# Shaping a nanobody against a bacterial DUF1214 domain-containing protein

Target, possibly one domain of the full protein: MRATPGSSRPSPRHRAMFRRRAGGGSLYWFTAHDREGEYLDGARDYTLTVPLPAPAALFWSVTVYDALTRSQILTDQNLAALRSLFELTAAPDATEITLRFGPEQPADGPDRWIKTIPGRGWFAYLRLYGPTEPAFDGTWRPGDVTAG

Starting nanobody: EVQLLESGGGEVQPGGSLRLSCAASGFTFSDYDMSWYRQAPGKQREWVSTILFFGPPEYAESVKGRFTISRDNAKNTLYLQMSSLRAEDTAVYYCAAREVVPGMMYNHDEDEYQYWGQGTLVTVKP

A model of the two together, with the target as the first chain:
């Protein structure tokens, strides 16, 4: 059985963290592996499902980086990030939104998609700007990155 | 044994500049997020700046535009370039390192940081 990450549980200080939102700015989430534990491969298709509403008072984003250079991915799409205010609009009552990653445009179009590079590993960084209480109390988290 | 050793503190006039360094050993420096914290006399320790393991920085509002965090992974060293210093910047400055675990959420909580230096004193004269 895969162990739950040991530092994910809030301490008594977690409830006081509301004050830090105004001064702290952001909350971050990072992954370089899919749900099966494999490194993210630029030649494969993946999805990431994010529960909505995301607990960000300002906005949130997902940015893709090249695993070797650690720079934002650079492709002919010229797009390394998907942002809640722009590429990730959703219906007001939506409970989730699905982001897509892969070397080829999805069959239904380019929406919510970041092109990746065959032969290159990548990682994703999710950032909540102005994080709100669900970001801190364990009730919200991004889904796993899933191949296919 | 993990060590973080800050240096570069001292006395400075208002409007002056200082560069702090933090020499790190005992862990894979390039895989850790690094931060500066500070504690003024009689106050709680507060977050100053973070530089993520892959390079992007973030700053507390009180220091934006005046402080620049950087890292040199080849030298295992974290830096804080401080300019336009004010009396309220007087504090002991601490270097801190946190392990980045995939799938975890991070902010600026001190509990996220496993390793801390002993600090270097910065005094901005009145």
């Amino acid at each position: 059985m895969r162990a739950t990450p040991g530092s994910s549980r809030p301490s008594p200080r977690h409830r006081a963290m509301f004050r830090r939102r105004a001064g702290g700015g952001s909350l971050y989430w990072f992954t370089a592996h899919d749900r099966e534990g494999e490194y993210l491969d630029g030649a494969r298709d993946y999805t990431l499902t994010v529960p909505l509403p995301a607990p960000a008072a300002l906005f949130w984003s997902v940015t893709v980086y090249d695993a070797l250079t650690r720079s934002q991915i650079l492709t002919d799409q010229n797009l390394a990030a998907l942002r809640s205010l722009f590429e990730l609009t959703a219906a007001p009552d939506a409970t989730e939104i699905t982001l897509r990653f892969g070397p080829e445009q999805p069959a239904d179009g380019p929406d919510r998609w970041i092109k990746t590079i065959p032969g290159r590993g990548w990682f994703a960084y999710l950032r909540l700007y102005g994080p709100t209480e669900p970001a801190f109390d364990g009730t919200w988290r991004p889904g796993d990155v899933t191949a296919g | 044994e993990v060590q973080l050793l800050e240096s570069g503190g001292g006395e400075v006039q208002p409007g002056g500049s200082l560069r702090l360094s933090c020499a790190a050993s005992g862990f894979t420096f390039s895989d850790y997020d690094m931060s500066w914290y500070r504690q003024a006399p009689g106050k709680q320790r507060e977050w100053v700046s973070t530089i993520l393991f892959f390079g992007p920085p973030e700053y507390a509002e009180s220091v934006k535009g005046r402080f620049t965090i950087s890292r040199d992974n080849a030298k295992n060293t974290l830096y804080l370039q401080m300019s336009s210093l004010r009396a309220e910047d007087t504090a002991v400055y601490y270097c801190a390192a946190r392990e980045v675990v995939p799938g975890m959420m991070y902010n600026h909580d001190e509990d996220e940081y496993q390793y801390w230096g002993q600090g270097t004193l910065v005094t901005v004269k009145p």

The site centres on target strand residues L27 to T31, Y65, F123 and Y125, with nearby loops including R70. Residues belong to the binder unless marked as the target's, and numbering is sequential along each chain, not an antibody scheme.

All structures here are predicted, and the outcomes are computed from them rather than measured. Each trial modifies the best design so far, called the template.

## CDR3 and CDR2 along the target strand

Q: P102 rests against target F30. What does P102D do?

A: The design ranks higher and becomes the template. D102 keeps that contact and hydrogen-bonds to target T31, H33 and the backbone of A32 and H33. Its carboxylate probably satisfies polar groups that proline cannot.

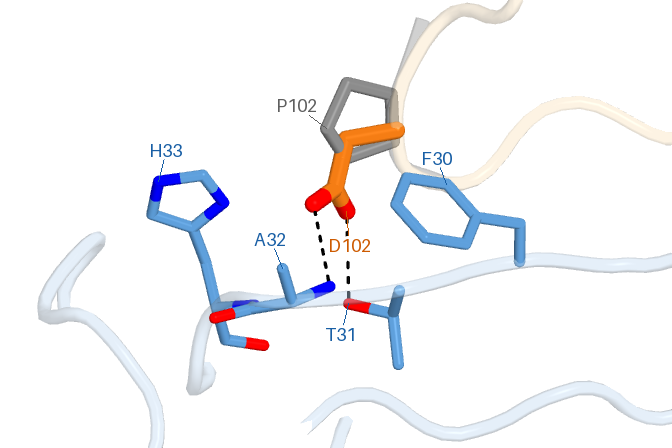
P102D beside target F30, T31, A32 and H33, with the old side chain gray, the new one orange and target residues blue. Dashes in these pictures mark polar contacts in a single prediction; the text goes by what most predictions agree on, which may be fewer bonds.

Q: E58 hydrogen-bonds to target S26 and Y28 and forms a salt bridge with target R127. How does E58Y fare?

A: It ranks about the same, so the template stays. In a shifted pose, tyrosine lies against target R127 and hydrogen-bonds to it, perhaps offsetting the lost interactions.

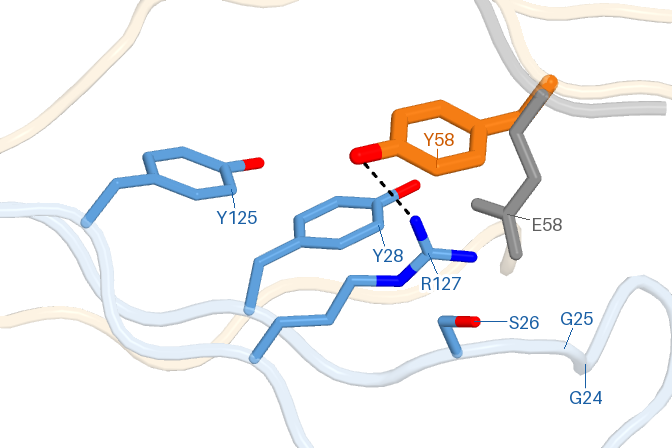
E58Y with target S26, Y28 and R127.

Q: V100 touches target F30, and D102 bonds to target T31 through H33. What about V100W+D102H?

A: The pair is predicted to bind worse and is dropped. The binder moves and W100 reaches target Y28 as well, but H102 contacts target T31 and H33 without hydrogen bonds. That loss may outweigh the added packing, though neither change is isolated.

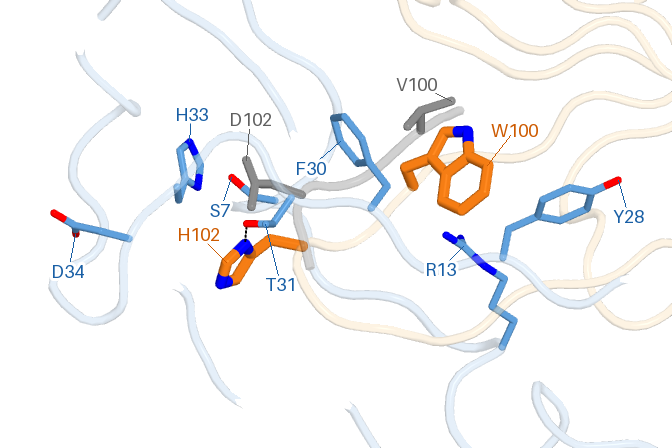
V100W+D102H near target Y28, F30, T31 and H33.

## The CDR2 phenylalanines

Q: F54 sits among target Y65, R70, F123 and Y125, while CDR3's E99 grazes target R9. What follows from F54Y+E99D?

A: The variant ranks far lower. D99 gains salt bridges to target R2 and R13 in an altered pose, but Y54 retains only target F123. The added hydroxyl may fit this pocket poorly, or D99 may pull the binder away.

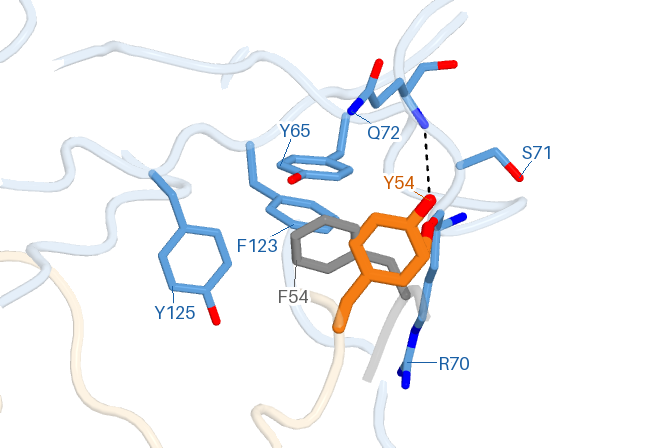
F54Y among target Y65, R70, F123 and Y125.

Q: F53 contacts target F30, R70 and F123, while CDR3's D111 brushes target P10 and R13. How does F53K+D111A compare?

A: Predicted binding is much worse. K53 makes only a backbone hydrogen bond to target R70, A111 has no lasting contact, and S30 and D31 lose their bonds to that arginine. Lysine plausibly suits neither the aromatic patch nor the nearby positive charge, although both changes could contribute.

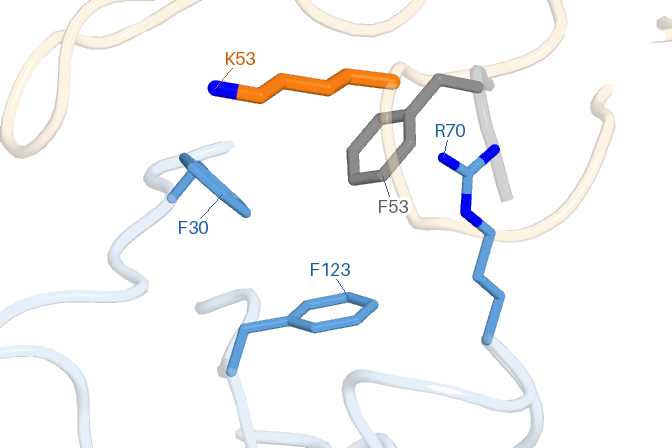
F53K with target F30, R70 and F123.

## Around target Y28, W29 and F30

Q: In CDR3, the backbone of G103 hydrogen-bonds to target W29 and F30. What happens with G103W?

A: The ranking hardly moves, and glycine stays. W103 keeps the bond to target F30 and leans on target W29 and T31. The pose shifts and E58 loses its bond to target Y28, so gains and losses may cancel.

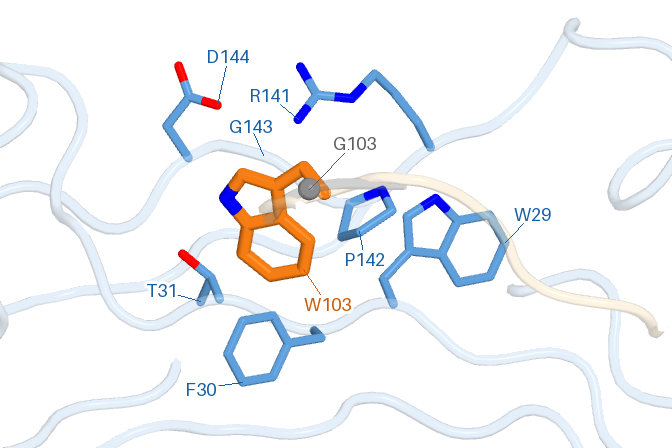
G103W beside target W29, F30 and T31.

Q: Further along CDR3, H108 lies against target Y28, and Y115 has no stable partner. What does H108W+Y115K do?

A: It ranks level with the template and is not kept. Despite a pose shift, W108 also contacts target Y28, and K115 stays unengaged. One ring seems to stand in for another.

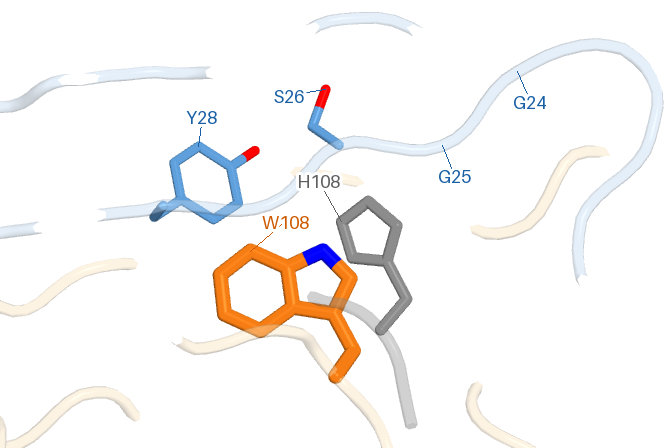
H108W near target G24, G25, S26 and Y28.

Q: With F54 in its largely aromatic pocket and G103 bonded to target W29 and F30, how does F54L+G103D fare?

A: It ranks much lower. D103 forms a salt bridge with target R141 but approaches the like-charged target D144. L54 loses target Y65 and Y125, and F53 slips off target R70 and F123. Poorer packing and charge repulsion are both plausible causes.

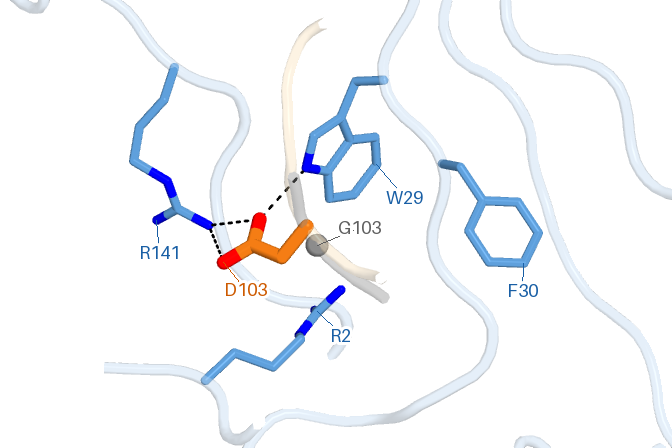
G103D with target R2, W29, F30 and R141.

Q: E58 engages target S26, Y28 and R127, and Y106 pairs backbones with target Y28. What comes of E58D+Y106W?

A: This design is predicted to bind better and becomes the template. In an adjusted pose, the shorter D58 still bonds to target Y28 and R127. W106 keeps the backbone pairing, adds packing against target Y28 and hydrogen-bonds to target Y125. These additions may explain the gain, but the credit belongs to the pair.

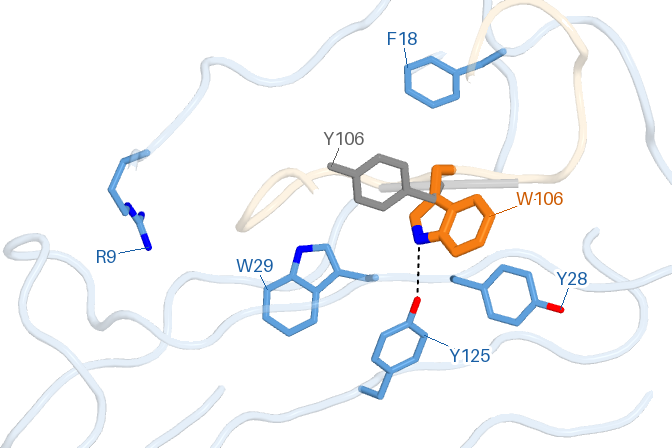
Y106W near target Y28, W29 and Y125.

Q: V100 touches target P5 and F30, D102 and G103 bond along target W29 to H33, and D111 skims target R20. What about V100S+D102R+G103F+D111L?

A: The combination ranks far lower. It cannot be placed reliably on the target, so contacts offer no explanation. Losing the D102 hydrogen bonds is one possibility.

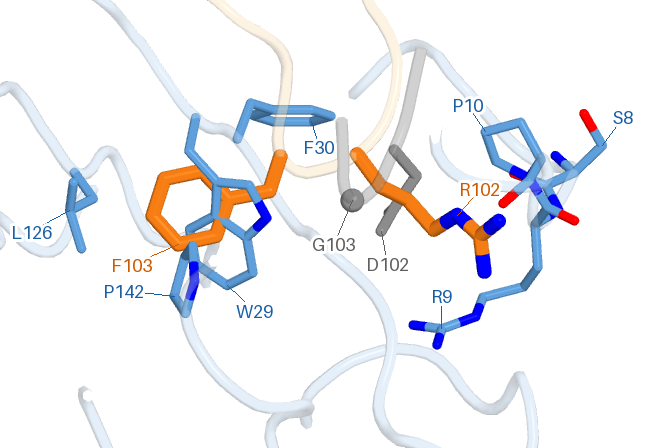
D102R+G103F laid onto the earlier design's pose, near target P10, W29 and F30.

Q: G103 still makes its backbone bonds to target W29 and F30. What does G103I do?

A: It is predicted to bind much worse. The pose moves, and I103 only grazes those residues. Since the larger tryptophan is tolerated on an earlier template, size alone is an unlikely cause. Isoleucine's branching next to the backbone may obstruct the pairing.

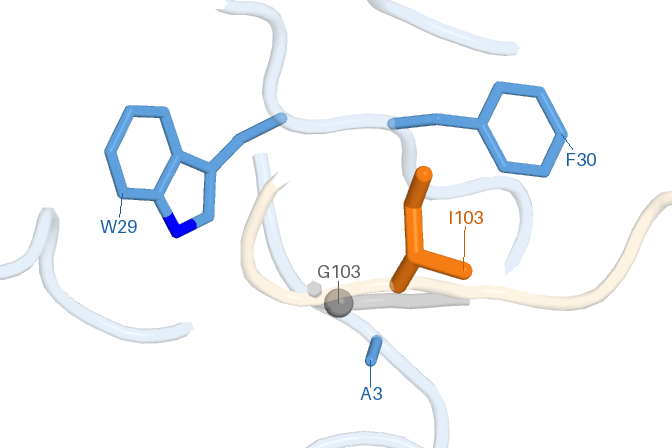
G103I beside target A3, W29 and F30.

Q: F53 now nestles against target P5, F30, R70 and F123. How does F53L compare?

A: The ranking falls sharply. In the shifted pose, L53 has only faint contact with target R70 and Y125. Hydrophobicity alone appears insufficient, and the patch probably needs a broad, flat ring.

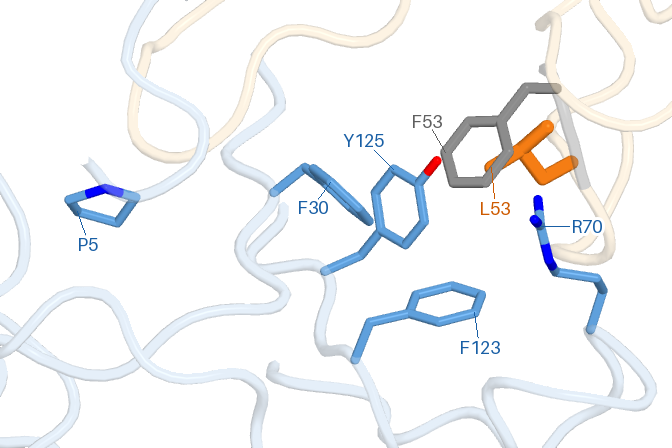
F53L among target P5, F30, R70, F123 and Y125.

## CDR3 and the loops flanking the strand

Q: CDR2's P57 has no lasting contact, W106 engages target Y28 and Y125, H108 bonds to target Y28, and D111 brushes target R20. What follows from P57T+W106Y+H108G+D111S?

A: The design ranks higher, and all these changes enter the template. Y106 now lies on target L27 and F136, while T57, G108 and S111 make little or no contact. CDR3 slides along the strand, so M105 supplies the backbone pairing with target Y28, which also gains contacts from D33 and L52. Glycine's flexibility may permit this rearrangement, but no single change can be credited.

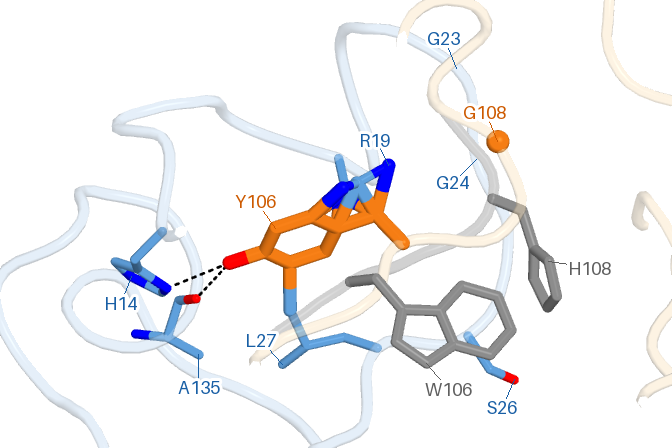
W106Y+H108G near target R19, G24, L27 and A135.

Q: V101 lightly touches target G6 and F30, and S111 just reaches target R15. What does V101I+S111E do?

A: Predicted binding is essentially unchanged, and the template stays. I101 only skims target F30, and E111 forms no salt bridge with target R15. Both seem too peripheral to matter much.

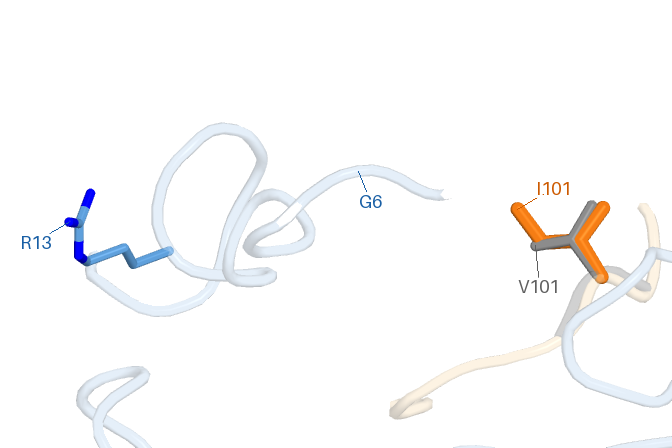
V101I with target G6 and R13.

Q: G108 grazes target R19, G24 and G25. How does G108R fare?

A: It ranks about equal and is not adopted. R108 scarcely meets target S26, and framework W47 loses contact with target G24 and G25. Glycine is therefore apparently not essential here.

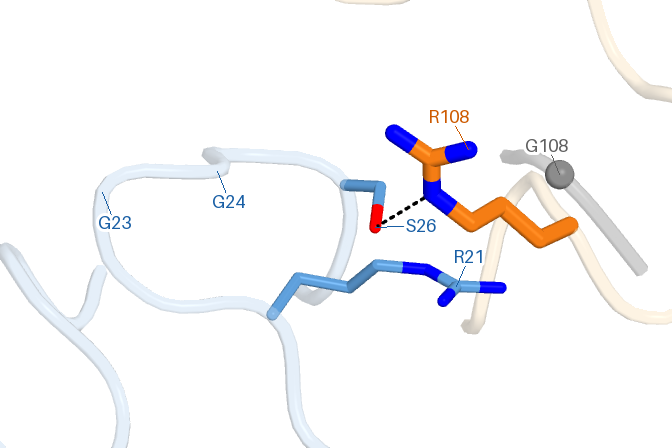
G108R near target R21, G23, G24 and S26.

Q: D102 still hydrogen-bonds to target T31 through H33, and G108 sits loosely by target G24 and G25. What about D102V+G108H?

A: The pair ranks far lower and is dropped. V102 touches target F30, T31 and H33 without hydrogen bonds, H108 makes only glancing contacts, and D33 and R98 lose their bonds to target Y28 as the pose shifts. Because position 108 accepts varied residues, losing the aspartate is the likelier cause.

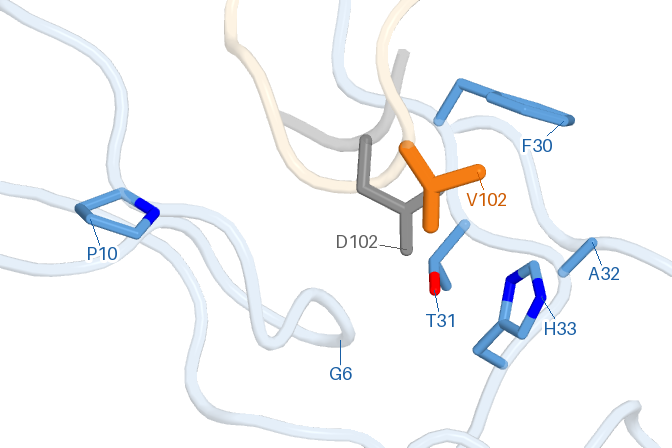
D102V beside target F30, T31, A32 and H33.

## The whole interface

The best design carries P57T+E58D+P102D+H108G+D111S, with position 106 back to tyrosine. It ranks far higher than the start, and its interface is predicted with confidence.

Final nanobody: EVQLLESGGGEVQPGGSLRLSCAASGFTFSDYDMSWYRQAPGKQREWVSTILFFGPTDYAESVKGRFTISRDNAKNTLYLQMSSLRAEDTAVYYCAAREVVDGMMYNGDESEYQYWGQGTLVTVKP

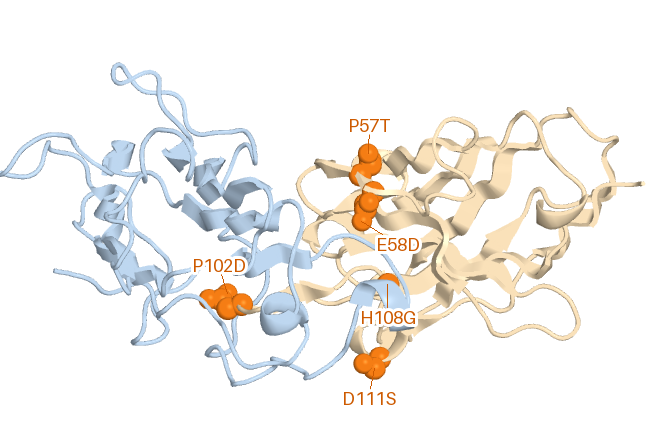
The final complex, with the target pale blue, the binder pale orange and side chains that differ from the start as orange spheres.

The predictions favor phenylalanines at binder positions 53 and 54, covering target F30, Y65, R70, F123 and Y125, with S30 and D31 also holding that arginine. They favor aspartate at 102 to hydrogen-bond with target T31 through H33, the only gain traced to a single change. They also favor a CDR3 backbone paired along the target strand through G103, M105 and N107, with hydrophobic side chains at 104 and 106 covering target L27, W29 and F136.

Binder positions 58, 108 and 111 appear more forgiving. The changes to avoid, by these predictions, are removing the ring at 53 and placing isoleucine at 103. Combined changes also argue against altering F54 or giving up the carboxylate at 102.